Student: The target is a response regulatory domain-containing protein from Pedobacter antarcticus.

Its sequence is: MKSTTTLNIVIVDDNLIYQRIISYSLKQNSYNILFQAENGQDCLDQLRQSVVLPHLIILDLDMPVMNGYDTAIHLKASWPAIKIIAYSSTEDPKAFQKIMANGADHFVSKGNDIQELIRKIAQLIIPEVNENIQNGWRKV

The starting minibinder is: QNLNGGSVSLEEFVALAQKAAKEVRELFPEYTKEEIDKALEIFVEKNMSGEIPQSEYPDYFTGEYIVEIIKENQ

Backbone model:
């Protein structure tokens, strides 16, 4: 019997419509949404109170109160094991360099099909499975 | 379908949906933000499931359609 691991994801975005699009697509792909936050500060506050930590945060950049650039710094300082996918409308290459320097693991454009985000999430899972096989581990 | 080669991009969809919500706030002030937000969630689900074909987007991205959703879900 293969063991399955529930992938816990957090959505951080101040736009209700993006929140719903992302959550719908994640649920259709059998991912678990741990919580949703409307800005970086809300995300940090909820993480501090959460018993379970997410594997992945989908992080918008342009948000009120605390933007995604500052949020990424705080996330890497306090929860460095959490993966970060920046999910942004920007085409500014300086924004890409800044968020990656602040600790994002990947960057996905909001200008494309939502399936690009879903594919990037799957890539995060697949390398860990491949590492276990290469090291002689098998999931039960 | 991996490319945004259809008639409406994700960003365009979001902008159109926000415009429709603004129409409700301006033309139908009797509805609350909570009612409008709930209707927008349902609207997104109808679109993501394919219930609303993209060829009909001008007809469905309206304040009147959002109000219909509100009324159906009261």
């Amino acid at each position: 019997m293969k063991s399955t691991t529930t992938l816990n994801i957090v959505i951080v975005d101040d736009n209700l419509i993006y929140q719903r699009i992302i959550s719908y697509s994640l649920k259709q792909n059998s991912y678990n949404i741990l919580f949703q936050a409307e800005n970086g500060q809300d995300c940090l506050d909820q993480l501090r109170q959460s018993v379970v930590l997410p594997h992945l945060i989908i992080l918008d950049l342009d948000m009120p109160v605390m933007n995604g650039y500052d949020t990424a710094i705080h996330l890497k300082a306090s929860w460095p094991a959490i993966k970060i996918i920046a999910y942004s409308s920007t085409e500014d290459p300086k924004a890409f360099q800044k968020i990656m320097a602040n600790g994002a693991d990947h960057f996905v454009s909001k200008g494309n099909d939502i399936q690009e985000l879903i594919r990037k999430i799957a890539q995060l899972i697949i390398p860990e499975v491949n590492e276990n096989i290469q090291n002689g581990w098998r999931k039960v | 379908q991996n490319l945004n080669g259809g008639s409406v991009s994700l960003e365009e969809f979001v902008a159109l949906a926000q415009k429709a919500a603004k129409e409700v706030r301006e033309l139908f002030p009797e509805y609350t933000k909570e009612e409008i937000d709930k209707a927008l969630e349902i609207f997104v689900e109808k679109n993501m499931s394919g219930e609303i074909p993209q060829s009909e987007y001008p007809d469905y991205f309206t304040g009147e359609y959002i109000v219909e959703i509100i009324k159906e879900n009261q």

All structures and outcomes here come from calculation, not from experiment. What does N4L do in the binder's N-terminal loop?

Tutor: Predicted affinity stays about level, so the starting design remains the incumbent. N4 only grazes the target's D113, and leucine finds no lasting partner. The binder's E11 also loses contact with target G111, at no evident cost.

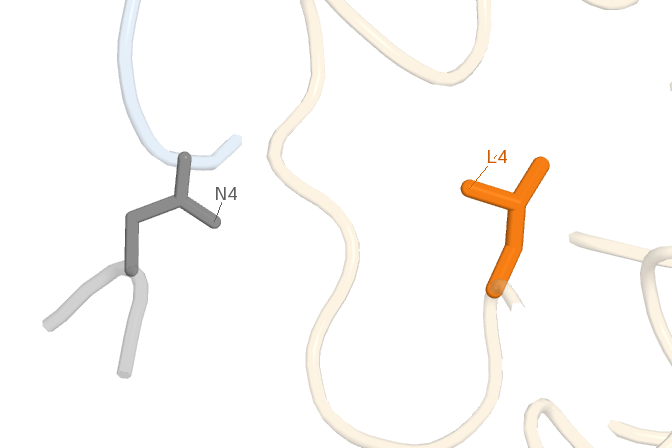
N4L, with no target residue near enough to draw; in the close-ups, old side chains are gray, new ones orange and target residues blue. In every panel, a dashed line is a polar contact in that particular model; only those that persist from model to model count as bonds in the text.

Student: What about L3F, next door?

Tutor: This mutant is a better predicted binder and becomes the incumbent. L3 merely brushes the target's D113, whereas F3 rests against target I21 and forms a backbone-to-backbone hydrogen bond with N112. Binder L10 also gains contact with N112. The larger ring plausibly settles the loop on a hydrophobic surface, outweighing the loss of binder E11's contact with target G111 and binder E41's salt bridge to target R20.

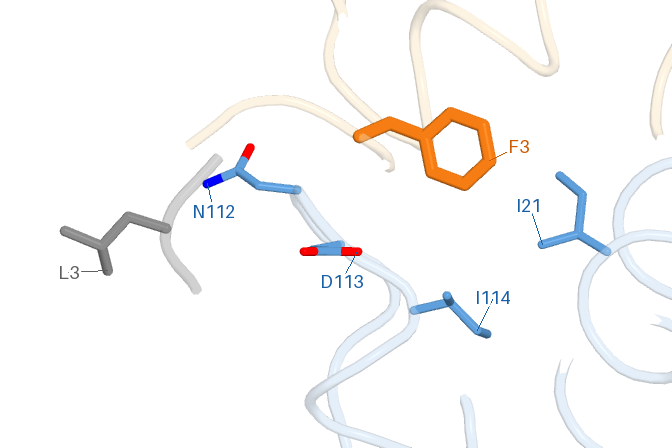
L3F beside target residues I21, N112, D113 and I114.

Student: How does F3E fare together with E45P in helix 2?

Tutor: The pair scores far below the incumbent. Beforehand, F3 touches the target's I21 and bonds to N112, while E45 lies against target R20 and Y24 and forms a salt bridge with the arginine. The mutant cannot be placed reliably. A charge beside I21 could be costly, and so could a proline in a helix, but their effects cannot be separated.

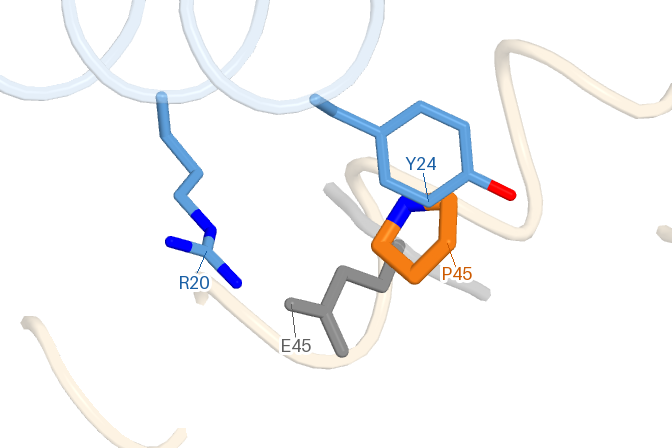
E45P laid onto the earlier pose, with target R20 and Y24.

Student: And L10Q, in helix 1?

Tutor: Predicted affinity rises, and Q10 joins F3 in the incumbent. Leucine contacts the target's Y18, I21 and N112, with a backbone hydrogen bond to the last. Glutamine keeps Y18 and I21 while hydrogen bonding to target Y87 and the backbone of K110 and I114. Its amide seems to satisfy polar groups that a leucine side chain cannot. The backbone bonds from binder positions 3 and 10 to N112 disappear, while binder E11 regains target G111.

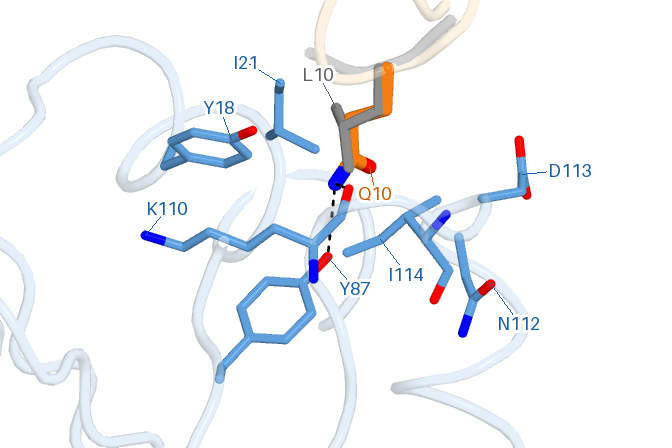
L10Q among target Y18, I21, Y87, K110, N112 and I114.

Student: What happens with V14I, a turn further along that helix?

Tutor: It is strongly disfavored by the calculation. V14 nestles against the target's I17 and Y18, and with isoleucine no dependable binding arrangement emerges. Both side chains are hydrophobic and beta-branched, so the likely difficulty is a lack of room for even one extra carbon.

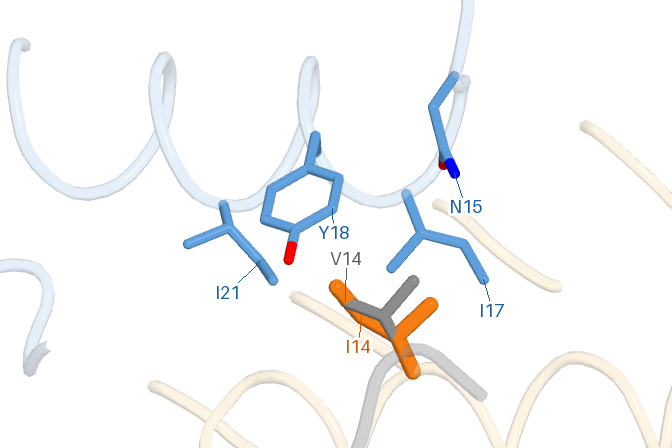
V14I with target N15, I17, Y18 and I21.

Student: How about V44L, in helix 2?

Tutor: That mutant is a much poorer predicted binder. Valine meets the target's R20 and I21, while leucine keeps R20 but trades I21 for I17. Elsewhere, binder L40 and E41 lose target L16, and binder E11 loses target K110. Such scattered losses suggest that the longer side chain shifts how the binder sits.

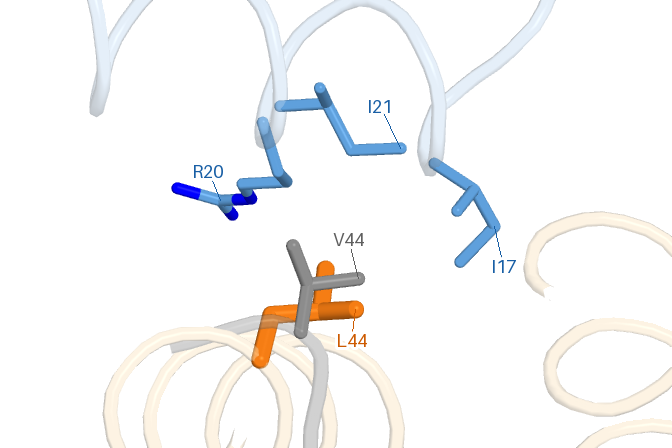
V44L with target I17, R20 and I21.

Student: Back in helix 1, what does V14M give?

Tutor: Predicted affinity falls sharply, so V14 stays. Valine's fit against target I17 and Y18 gives way to a complex too uncertain to interpret. Methionine is more flexible than isoleucine, but it too is larger than valine, which supports the idea of a tight space.

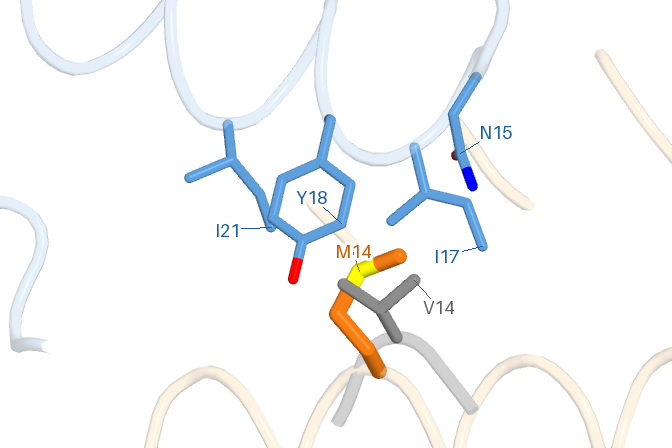
V14M beside target N15, I17, Y18 and I21.

Student: What is the effect of E45W, in helix 2?

Tutor: It is predicted to be harmful, and the incumbent keeps E45. Glutamate lies against the target's R20 and Y24 and pairs its charge with the arginine, whereas tryptophan touches only Y24. Binder L40 and E41 also lose target L16, though the backbone of binder N4 gains a hydrogen bond to target D113. The missing salt bridge may contribute, or the bulky ring may nudge helix 2 away from L16.

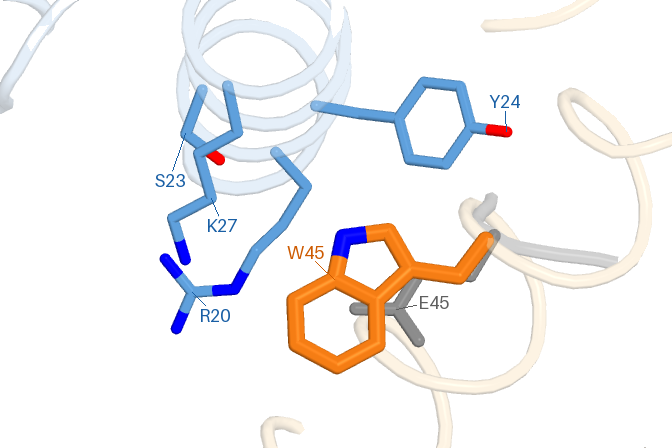
E45W with target R20, S23, Y24 and K27.

Student: What comes of reversing a charge in helix 3 with D59K?

Tutor: The substitution is predicted to be harmless, but brings no gain and is not kept. Neither side chain engages the target steadily. Hydrogen bonds appear elsewhere, from binder N4's backbone to target D113 and from binder Q10 to the backbone of target N112, without moving the outcome.

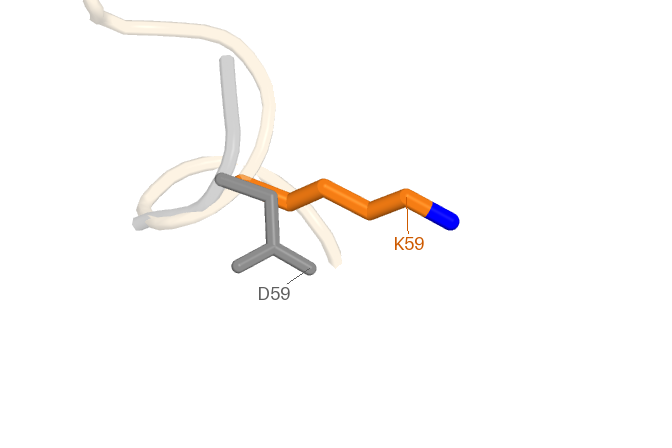
D59K, with no target residue close enough to show.

Student: And F13Y, in helix 1?

Tutor: It scores below the incumbent. Phenylalanine lies against both I17 and I21 of the target, and tyrosine retains only I21. The added hydroxyl probably suits this nonpolar patch badly, since isoleucine side chains offer no hydrogen bond in exchange for the water it would give up.

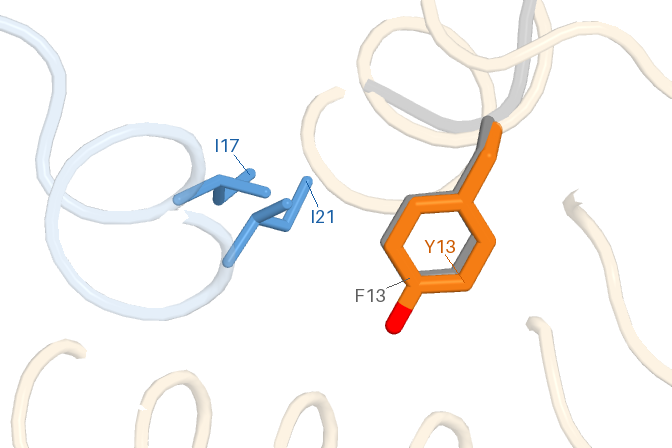
F13Y with target I17 and I21.

Student: What does an aromatic ring do in helix 2, with V44Y?

Tutor: It is predicted to be very harmful. Valine sits against target R20 and I21, whereas the tyrosine mutant has no trustworthy placement from which to read contacts. Taken with V44L, this suggests that position 44 has little room for anything larger than valine.

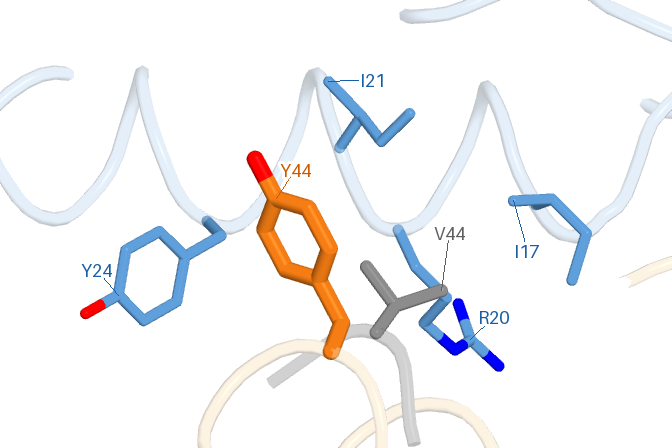
V44Y near target I17, R20, I21 and Y24.

Student: How does Q10R compare, in helix 1?

Tutor: The calculation heavily disfavors it. Glutamine touches the target's Y18 and I21 and bonds to Y87 and the backbone of K110 and I114, but with arginine the binding mode is unresolved. Arginine is longer, charged and lacks the amide's acceptor oxygen. Since leucine is accommodated here, size or charge seems a likelier cause than missing hydrogen bonds alone.

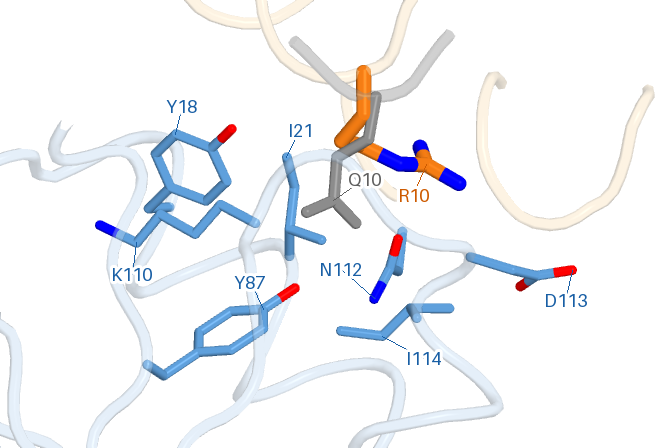
Q10R among target Y18, I21, Y87, K110, N112 and I114.

Student: What about E41Y, in helix 2?

Tutor: It scores about even with the incumbent, which stays. In that design E41 contacts target L16 and R20 and again shows its salt bridge to the arginine. Tyrosine just leans on R20. Binder E45 also loses its packing against R20, while binder Q10 gains a bond to the backbone of target N112. The salt bridge from position 41 thus appears replaceable.

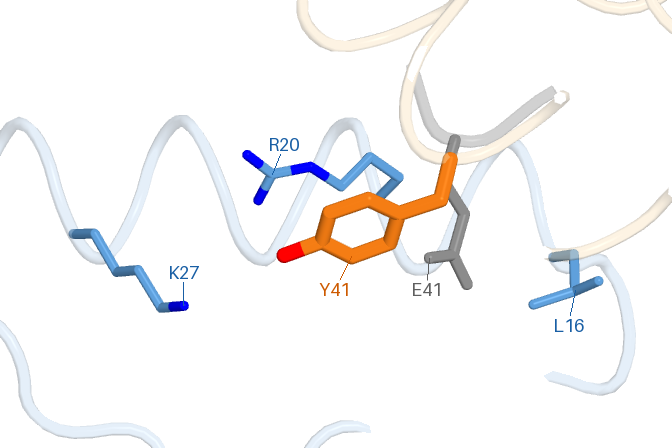
E41Y with target L16, R20 and K27.

Student: What happens when N47M in helix 2 comes with Q54A in helix 3?

Tutor: Together they are predicted to be helpful, and both enter the incumbent. Neither position has a steady contact with the target before or after, so the contacts do not explain the gain. Methionine and alanine both suit helices and might steady the binder's own fold, but that is conjecture, and neither can be credited alone.

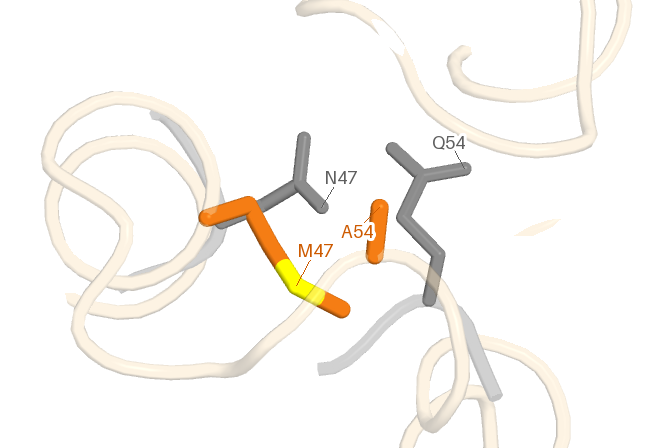
N47M and Q54A, with no target residue within drawing distance.

Student: And L40I, in helix 2?

Tutor: Predicted affinity is essentially unchanged, and L40 is retained. Leucine touches the target's L16, and isoleucine reaches both L16 and I17. This position seems to accept either hydrophobic shape, and the added contact brings no clear benefit.

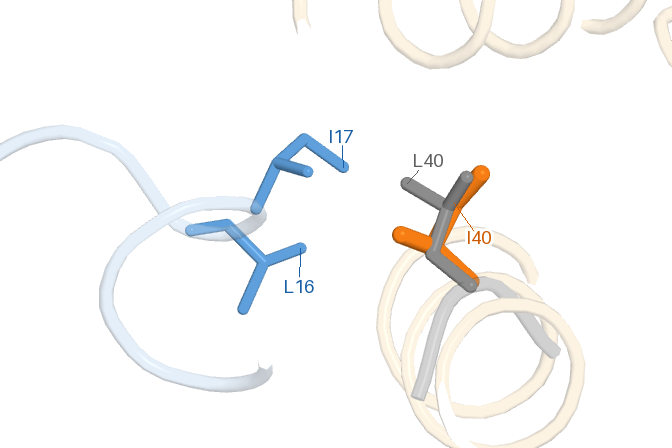
L40I beside target L16 and I17.

Student: What do Q1S and G5E do together in the N-terminal loop?

Tutor: The calculation is indifferent to them, so neither is carried forward. Q1 only skims the target's N112 and D113, and serine makes no persistent contact. Position 5 has no regular partner as either glycine or glutamate, so there is apparently little to lose or gain.

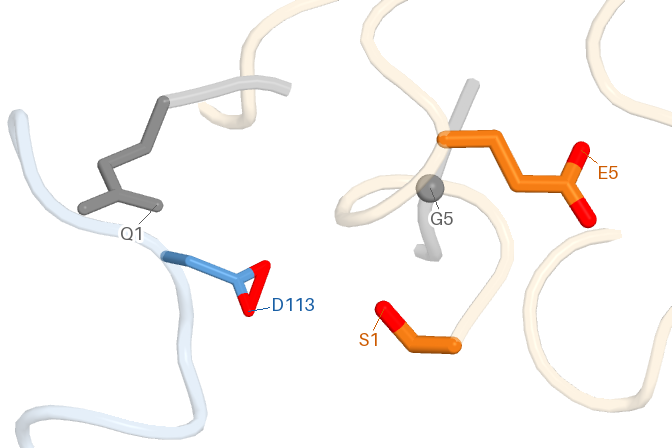
Q1S and G5E, with target D113.

Student: How about F3M in that loop, combined with E11G in helix 1?

Tutor: This mutant is a poorer predicted binder. Methionine does not maintain F3's contact with target I21. Glycine gives up E11's contacts with target K110 and G111, leaving only a faint touch on Y18, and it may also loosen the helix. Either substitution, or both, could account for the decline.

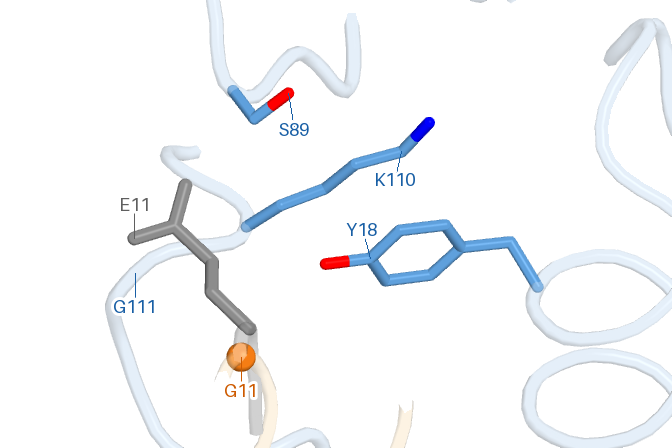
E11G with target Y18, S89, K110 and G111.

Student: What is the result of E11I in helix 1 with E45L in helix 2?

Tutor: The pair scores on a par with the incumbent and is not adopted. Isoleucine preserves E11's contacts with target K110 and G111 and adds S89. In this incumbent E45 hardly reaches target Y24, while leucine settles against it. Neither negative charge looks essential, although opposing effects could be cancelling.

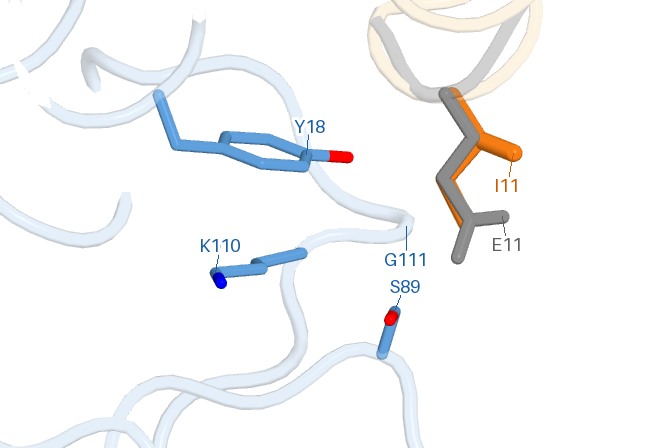
E11I beside target Y18, S89, K110 and G111.

Student: Which design comes out best overall?

Tutor: The one carrying L3F, L10Q, N47M and Q54A. It is a far better predicted binder than the start, and its interface is modelled with confidence.

Its sequence is: QNFNGGSVSQEEFVALAQKAAKEVRELFPEYTKEEIDKALEIFVEKMMSGEIPASEYPDYFTGEYIVEIIKENQ

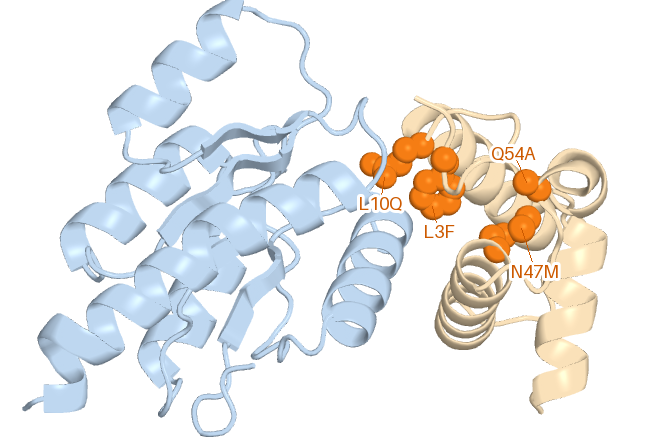
The final complex, with the target pale blue, the binder pale orange and the side chains that differ from the start as orange spheres.

Student: What does this target want from a binder?

Tutor: The predictions favor hydrophobic cover for the target helix bearing L16, I17, Y18, I21 and Y24. The binder supplies it with phenylalanines at 3 and 13 and small valines at 14 and 44, supported by L40 and M48. At position 10 the predictions favor glutamine, whose neutral amide can bond to target Y87 and the backbone around K110 to I114. Position 11 appears to suit a side chain that reaches target K110 and G111, charged or not. Binder positions 40, 41 and 45 allow some variety, and M47 with A54 is favored as a pair for reasons that remain unclear.

The calculations argue most clearly against extra bulk at binder positions 14 and 44 and against arginine at 10. They also disfavor tyrosine at 13, tryptophan at 45, and the combinations that replace F3 while putting proline or glycine into an interface helix.